A tyrosine on one of the target's helices marked the binding site, among nonpolar side chains, charged residues and neighbouring loops. The target was a methyltransferase domain-containing protein from Gammaproteobacteria, possibly a single domain of it, and the binder was a nanobody. All structures and binding outcomes here are computed predictions, with no experimental affinity measurements behind them.

Target sequence: MKWLDRLRIAHYHRKRHKQFGADKARTLGWQDTFSQITRFEALCRDLHLDGASILDVGCGYGDLLAFIEQAGHRPSFYVGIDQQRRFIADSRRRLFQTENQFMRGDFSKLILPRVDYVVASGSLNYQSTNPSHTVEMIDKMYHAANLACAFNLLDEAKLPSMRMLESHNKEGILRYCKLLSERSYLIEGYSDHDFTVVMPKLIK

Starting nanobody: QVQLVESGGGLVQVGGSLRLSCVVSGSIRYLLELGWYRQAPGKRREMVADITVLEKTNYAGSVKGRFTISRDNAKKTSYLQMNNVKPEDTGVYYCRLDNKDDYWGQGTQVTVSS

This is the structural model for those sequences.
């Protein structure tokens, strides 16, 4: 592990402790700092981010953007979307660059530009009263991407659904994603409770 | 016009197996939740099993470990595999689609004999 990764882990842990104001946010704090970074590594593993445009669905405080830049990648354009006003306001102050935008809103209702990659780290795991929410999100993310979409989910075989969080049937998710993108595949083994789905667009 | 057509019902001996199928026809974007319900004479209709489009399953306690629900999204079909059947499993089995609106099949009879 590189010294930058150690510094990022320590900084992330302190930042989370300072910024948690709600008991619901602390449920996600069960995942240690290594878990977030390993999710980001899995999410980005097969993506070619240099010069690419990126849409980050449920971006929170923009931690994925910070990870991408600290890993030495230079996207041409990044948009982070989150419903939480506090997250977006804080991200705009801390991560301002001409190439970065942070939008407050519901991704499912927004009209968005097409980008090379649409990604979500952990944001699809929240329980929803809408029973079609997960499939609608997968569909919209896939169709907004020019090259691929990728996202992490909780594996129900390893972690049952909780009050705030839903875990998923990994094989059922993959079979559904293959209806949209025949070449969809999983990235596994990096986590005790997460898996990552990659949905490539067809290229000639 | 959404229609649900069950098949595979019939007579089965105690301890035997039977497989029910439900084919959904009509124009629907997502088959969100497919399920099987049953009704014995003189009793209320009860849930047996259901399965979401992402293959998350739920079972009544009385059938858990003996019955398996599955689906084929490409064929718009749900299946109920009934193993180690008991006399209590006798009844009319209904396919259900819960898709913001409820849709029901006509039912198929399952009779468990000794």
């Amino acid at each position: 592990m590189k010294w930058l990764d150690r510094l990022r882990i320590a900084h992330y842990h302190r930042k989370r402790h300072k910024q948690f104001g709600a008991d619901k946010a602390r449920t996600l704090g069960w995942q240690d700092t290594f878990s977030q970074i390993t999710r980001f590594e899995a999410l980005c593993r097969d993506l070619h981010l240099d010069g690419a445009s990126i849409l980050d669905v449920g971006c929170g405080y923009g931690d994925l953007l910070a990870f991408i830049e600290q890993a030495g990648h230079r996207p041409s354009f990044y948009v982070g979307i989150d419903q939480q006003r506090r997250f977006i306001a804080d991200s705009r102050r801390r991560l301002f660059q001409t190439e970065n935008q942070f939008m407050r809103g519901d991704f499912s209702k927004l009209i968005l530009p097409r980008v090379d990659y649409v990604v979500a780290s952990g944001s699809l795991n929240y329980q929803s009263t809408n029973p079609s929410h997960t499939v609608e999100m997968i569909d919209k993310m896939y169709h907004a991407a020019n090259l691929a979409c990728a996202f992490n989910l909780l594996d129900e075989a390893k972690l049952p659904s909780m009050r705030m969080l839903e875990s998923h049937n990994k094989e059922g998710i993959l079979r559904y994603c293959k209806l949209l993108s025949e070449r969809s595949y999983l990235i596994e083994g990096y986590s005790d409770h997460d898996f990552t789905v990659v949905m490539p667009k067809l290229i000639k | 016009q959404v229609q649900l057509v069950e098949s595979g019902g019939g007579l089965v001996q105690v301890g035997g197996s039977l497989r029910l199928s439900c084919v959904v026809s009509g124009s629907i974007r997502y088959l969100l939740e497919l399920g099987w319900y049953r009704q014995a004479p003189g009793k209320r209709r009860e849930m047996v099993a259901d399965i979401t489009v992402l293959e998350k399953t739920n079972y009544a306690g009385s059938v858990k470990g003996r019955f398996t629900i599955s689906r084929d999204n490409a064929k718009k079909t749900s299946y109920l595999q009934m193993n180690n059947v008991k006399p209590e499993d006798t009844g009319v089995y209904y396919c259900r689609l819960d898709n913001k609106d409820d849709y029901w099949g006509q039912g198929t009879q399952v009779t468990v004999s000794s």

Numbering is sequential along each chain rather than by an antibody scheme. Below, residues numbered 130 or higher are the target's, including that tyrosine, Y176, and all others are the binder's. The starting model met the target through CDR1 and CDR2. Each trial was built on, and compared with, the incumbent, the best design up to that point.

Trial 1 made the CDR2 change L54→F, which was predicted to stabilize the complex. The leucine had rested against the target's T134, V135, I173 and Y176. Phenylalanine kept those neighbours and also reached I138, suggesting that the larger ring filled this mostly nonpolar pocket more completely. The F54 design became the incumbent.

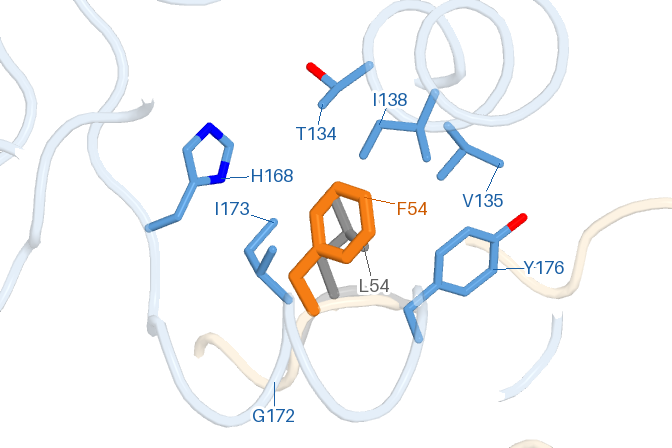
L54→F, with the old side chain in gray, the new one in orange, and target residues including V135, I138, I173 and Y176 in blue. Throughout, dashed lines are the polar contacts of just the one model drawn; the discussion ignores those that don't recur across predictions.

In trial 2, K56→R in CDR2 was expected to hurt badly. The lysine had formed salt bridges with E156 and E166 and a hydrogen bond to S161, whereas the arginine variant could not be placed reliably on the target. Since the charge was conserved, the bulkier, flat guanidinium group may have fitted poorly among these loop residues. K56 stayed.

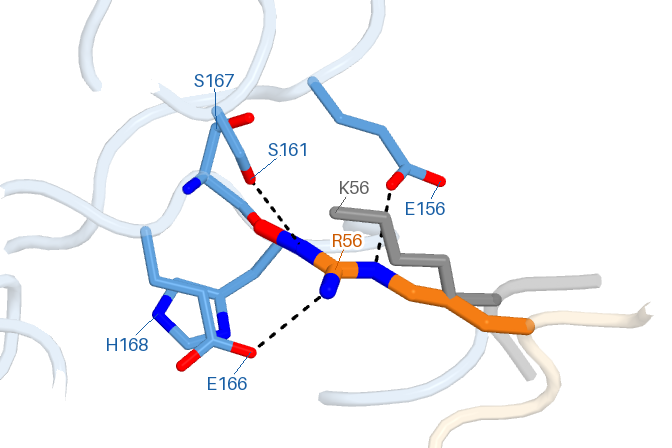
K56→R beside the target's E156, S161 and E166.

Trial 3 tested V53→I, also in CDR2, and the prediction was a more stable complex. Valine had touched V135 and Y176, while isoleucine touched only Y176. Its extra carbon may have sat better against the aromatic ring, but the contacts alone did not explain the gain. I53 joined F54 in the incumbent.

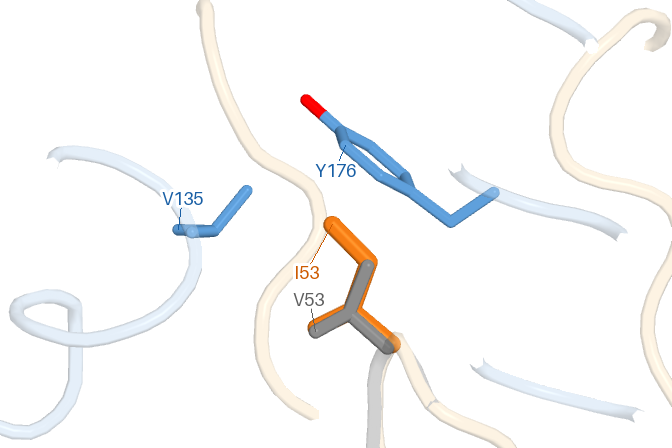
V53→I beside the target's V135 and Y176.

Trial 4 combined Y30→F, F54→M, K56→T and K100→E, a set predicted to destabilize the complex severely. No dependable binding mode emerged. The changes removed the CDR1 hydroxyl that bonded to D139, the ring in the nonpolar pocket and the charge paired with E156; K100, in CDR3, had made no lasting contact. Blame could not be assigned to any single change, and all were discarded.

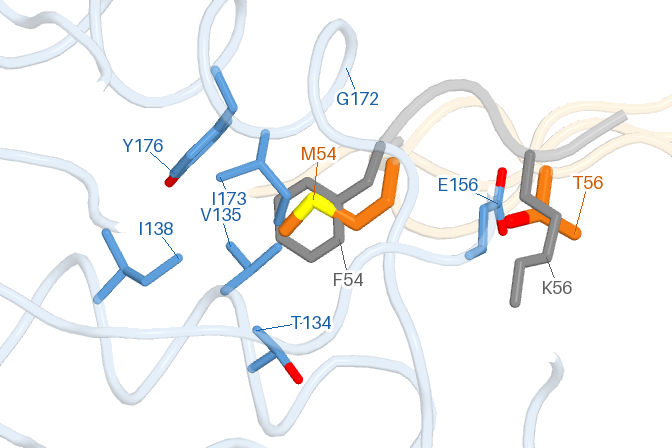
F54→M and K56→T among target residues including V135, I138, E156 and Y176.

Y30→F, made alone in trial 5, was expected to hurt. Tyrosine had lain against V135, E136 and D139 while hydrogen-bonding to D139. Phenylalanine preserved the packing but lost the bond, so the cost probably came from removing a hydroxyl well suited to the target's carboxylate. The incumbent kept Y30.

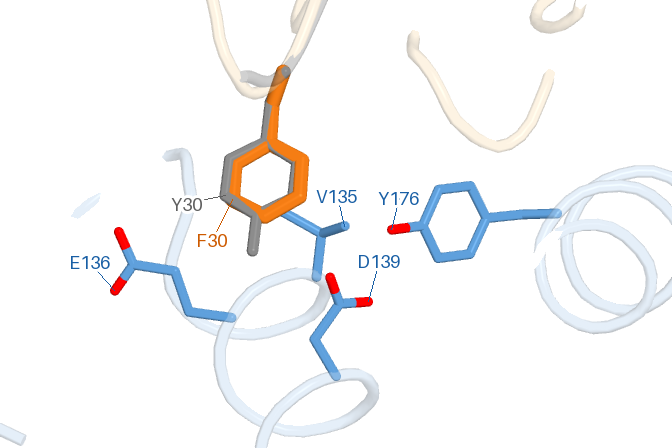
Y30→F beside the target's V135, E136 and D139.

For trial 6, Y30→F came with E33→N, E55→F and K56→D, and a large loss of stability was predicted. The variant had no trustworthy placement. In the incumbent, E33 had no steady partner, but CDR2's E55 lay against G172 and R175, with a salt bridge to R175 and a backbone hydrogen bond to N169. Phenylalanine could not supply that charge, and D56 would bring an acid toward E156. Either could have compounded the loss of the Y30 hydroxyl, and the set was dropped.

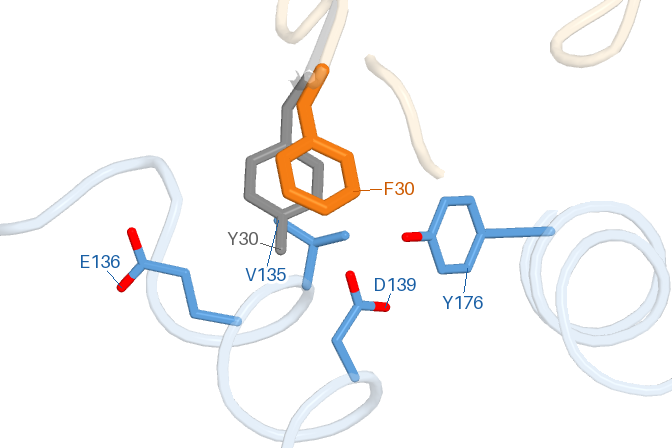
Y30→F near the target's V135, E136 and D139, with the variant laid onto the earlier design's pose.

Trial 7 introduced Y30→L, which was expected to hurt greatly. Leucine had neither the hydroxyl that reached D139 nor the ring that covered V135 and E136, and the modelled binding mode became uncertain. Because phenylalanine had been less damaging, the aromatic ring seemed to contribute in its own right. Y30 remained.

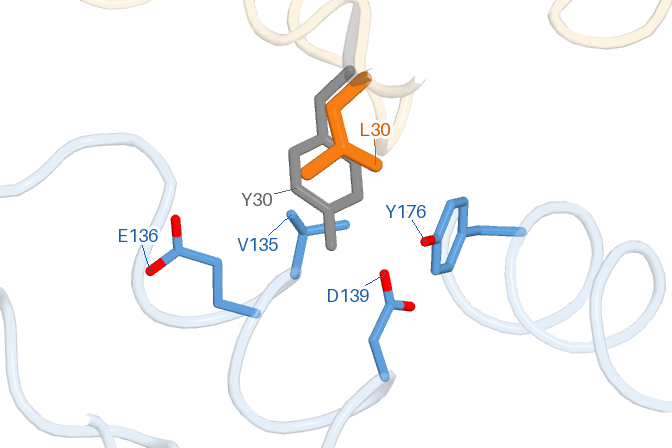
Y30→L beside the target's V135, E136 and D139.

With F54→D in trial 8, the complex was predicted to be far less stable. The ring had nestled among T134, V135, I138, I173 and Y176, but the aspartate variant found no convincing position. A short, charged side chain would leave this pocket underfilled and be costly to strip of water, a likely reason for the result. The change was rejected.

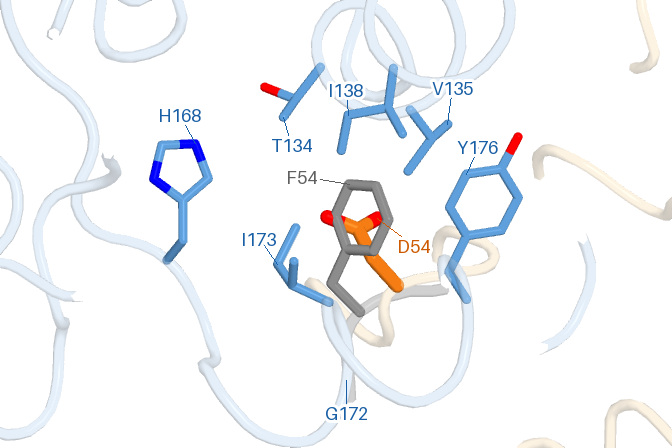
F54→D among the target's T134, V135, I138, I173 and Y176.

Trial 9 repeated K56→R, now with I53 present, and it was again expected to hurt badly. In this incumbent the lysine paired with E156 and hydrogen-bonded to S161 and the backbone of S167. Arginine once more left the complex without a reliable arrangement, reinforcing the inference that these partners suited a compact amino group. Lysine was retained.

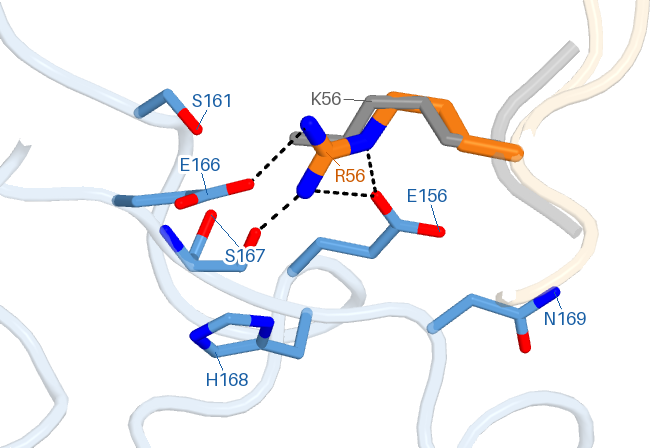
K56→R beside the target's E156, S161 and S167.

F54→I, in trial 10, was predicted to destabilize the complex strongly. The ring's contacts, from T134 across to Y176, gave way to an unresolved binding mode. Leucine, with the same atoms as isoleucine, had been accommodated in the starting design, so nonpolar character was apparently insufficient. Branching next to the backbone may have crowded the pocket or strained the loop. F54 stayed.

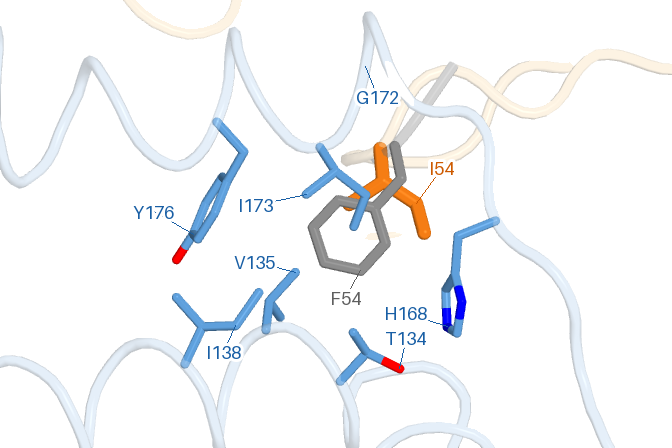
F54→I among the target's T134, V135, I138, I173 and Y176.

Trial 11 brought together R29→K, E33→R and L34→I in CDR1 with T52→S in CDR2, and the combination was expected to help. R29, salt-bridged to D139 in the starting model, by now only grazed it, and K29 had no persistent contact. The other positions had none before or after. The interface therefore offered no explanation, though loop shape or overall charge might have mattered. All four changes entered the incumbent, with none individually credited.

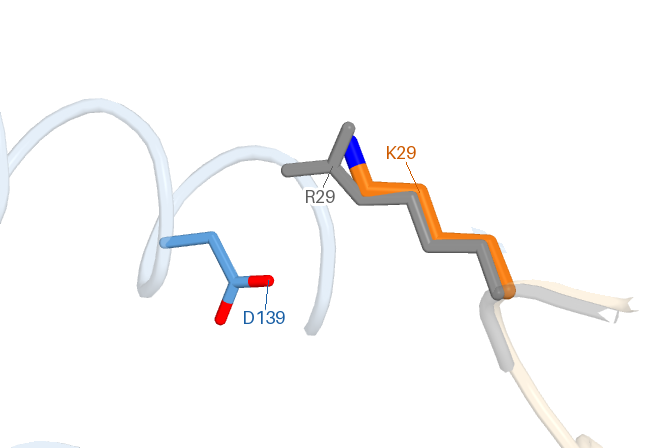
R29→K near the target's D139.

Trial 12 applied R33→I, I34→L, S52→T and, in CDR3, N99→Q, which together were predicted to destabilize the complex sharply. None of these residues held a steady contact with the target in either design, leaving the loss unexplained. The set partly undid trial 11, hinting that these positions supported the binding loops indirectly. It was not carried forward.

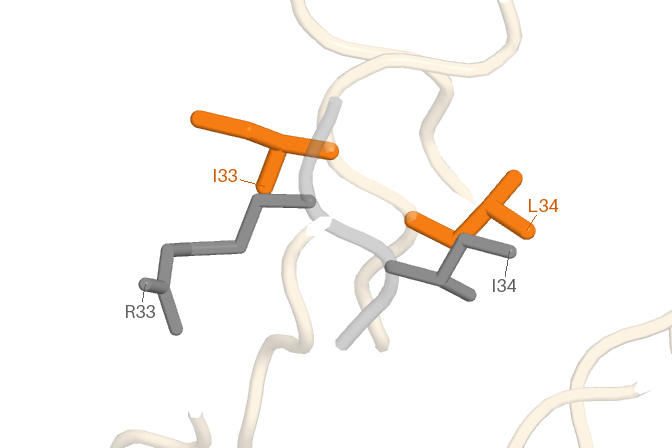
R33→I and I34→L, with no target residue close enough to be drawn.

In trial 13, Y30→F, I53→D, F54→M and K100→L were jointly expected to hurt a great deal. No credible complex was obtained. Besides giving up the Y30 bond to D139 and the F54 ring, the variant put a charge where I53 had leaned on Y176. K100 had only brushed N130, S132 and E136. Several losses were plausible but could not be separated, and the incumbent stood.

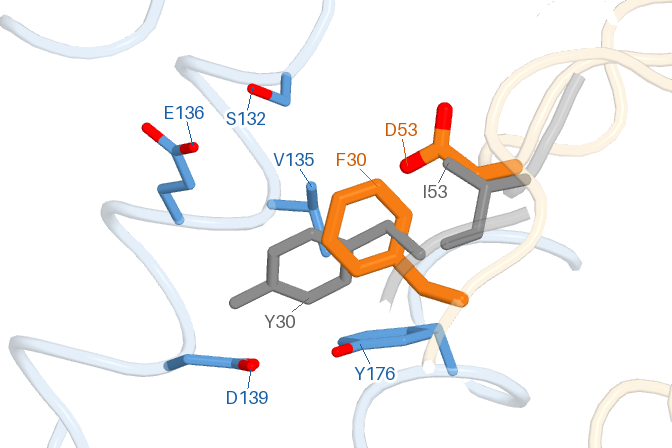
Y30→F and I53→D near the target's V135, D139 and Y176, with the variant laid onto the earlier design's pose.

Trial 14 restored starting residues through R33→E, I34→L, I53→V and F54→L, and the predicted result was a much less stable complex. V53 still met Y176, but L54 fell short of I138, and the unchanged L32 lost its contact with P131. Positions 33 and 34 still had no steady partners. The outcome agreed with the earlier gains at 53 and 54 without isolating either, and the reversions were discarded.

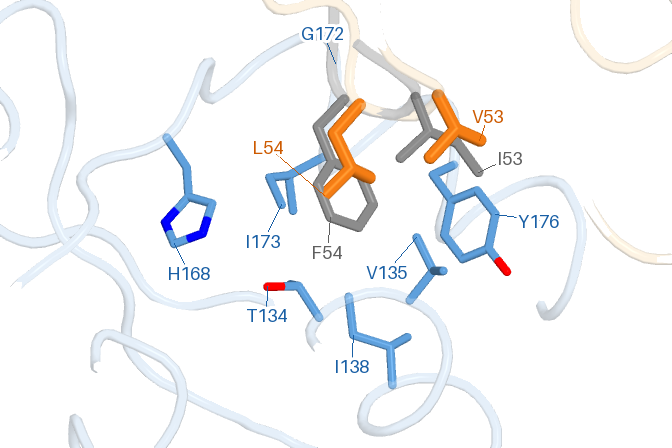
F54→L and I53→V among target residues including V135, I138 and Y176.

The change in trial 15, F54→Y, was expected to hurt severely. Phenylalanine had been surrounded by V135, I138, I173 and their neighbours, and adding just a hydroxyl left the binder's position in doubt. The pocket probably lacked either room or a hydrogen-bond partner for a polar tip. Phenylalanine was kept.

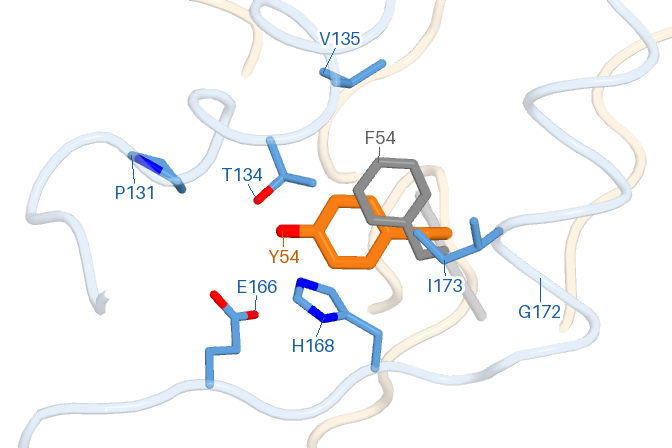
F54→Y among target residues including T134, V135, H168 and I173.

Trial 16 made L32→G in CDR1, a change predicted to destabilize the complex substantially. Leucine had covered P131 and S132, whereas glycine only skimmed S132. New contacts appeared elsewhere: F54 met G172 and formed a backbone hydrogen bond to N169, and the binder's D98 touched P131. These apparently did not offset the lost packing and, perhaps, a more flexible loop. L32 was retained.

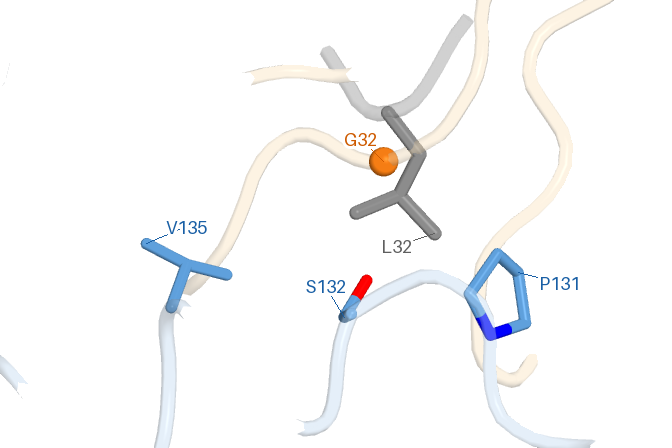
L32→G beside the target's P131, S132 and V135.

The best design overall was the one from trial 11, carrying R29→K, E33→R, L34→I, T52→S, V53→I and L54→F. It was predicted to form a far more stable complex than the starting nanobody, with a confidently modelled interface.

Final nanobody: QVQLVESGGGLVQVGGSLRLSCVVSGSIKYLLRIGWYRQAPGKRREMVADISIFEKTNYAGSVKGRFTISRDNAKKTSYLQMNNVKPEDTGVYYCRLDNKDDYWGQGTQVTVSS

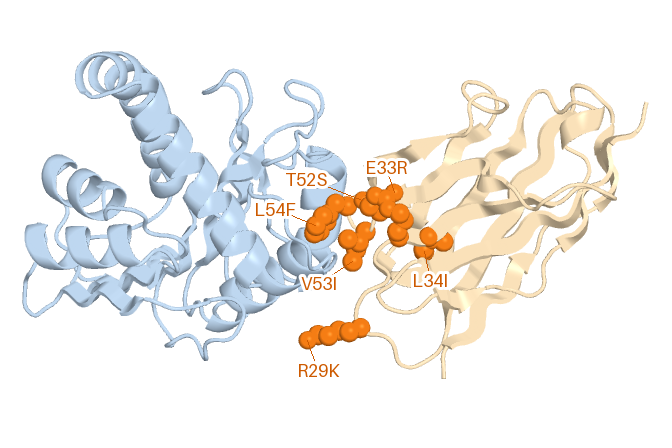
The whole final complex, with the target in pale blue, the binder in pale orange and the side chains that differ from the start as orange spheres.

For this target, the predictions favor a nonpolar CDR2 centre flanked by well-matched polar contacts. Binder position 54 did best with phenylalanine in the pocket of T134, V135, I138, I173 and Y176, and position 53 with isoleucine against Y176. Position 56 favored lysine for E156, S161 and the S167 backbone. E55 supplied an acid for R175, though it was never changed alone. In CDR1, the models favored tyrosine at 30, with its ring for packing and its hydroxyl for D139, and leucine at 32 over P131 and S132. K29, R33, I34 and S52 were supported only as a group. The predictions argue against aspartate, isoleucine or tyrosine at 54, arginine at 56, losing the hydroxyl or ring at 30, and glycine at 32. They also caution against assuming that residues without target contacts can be changed freely.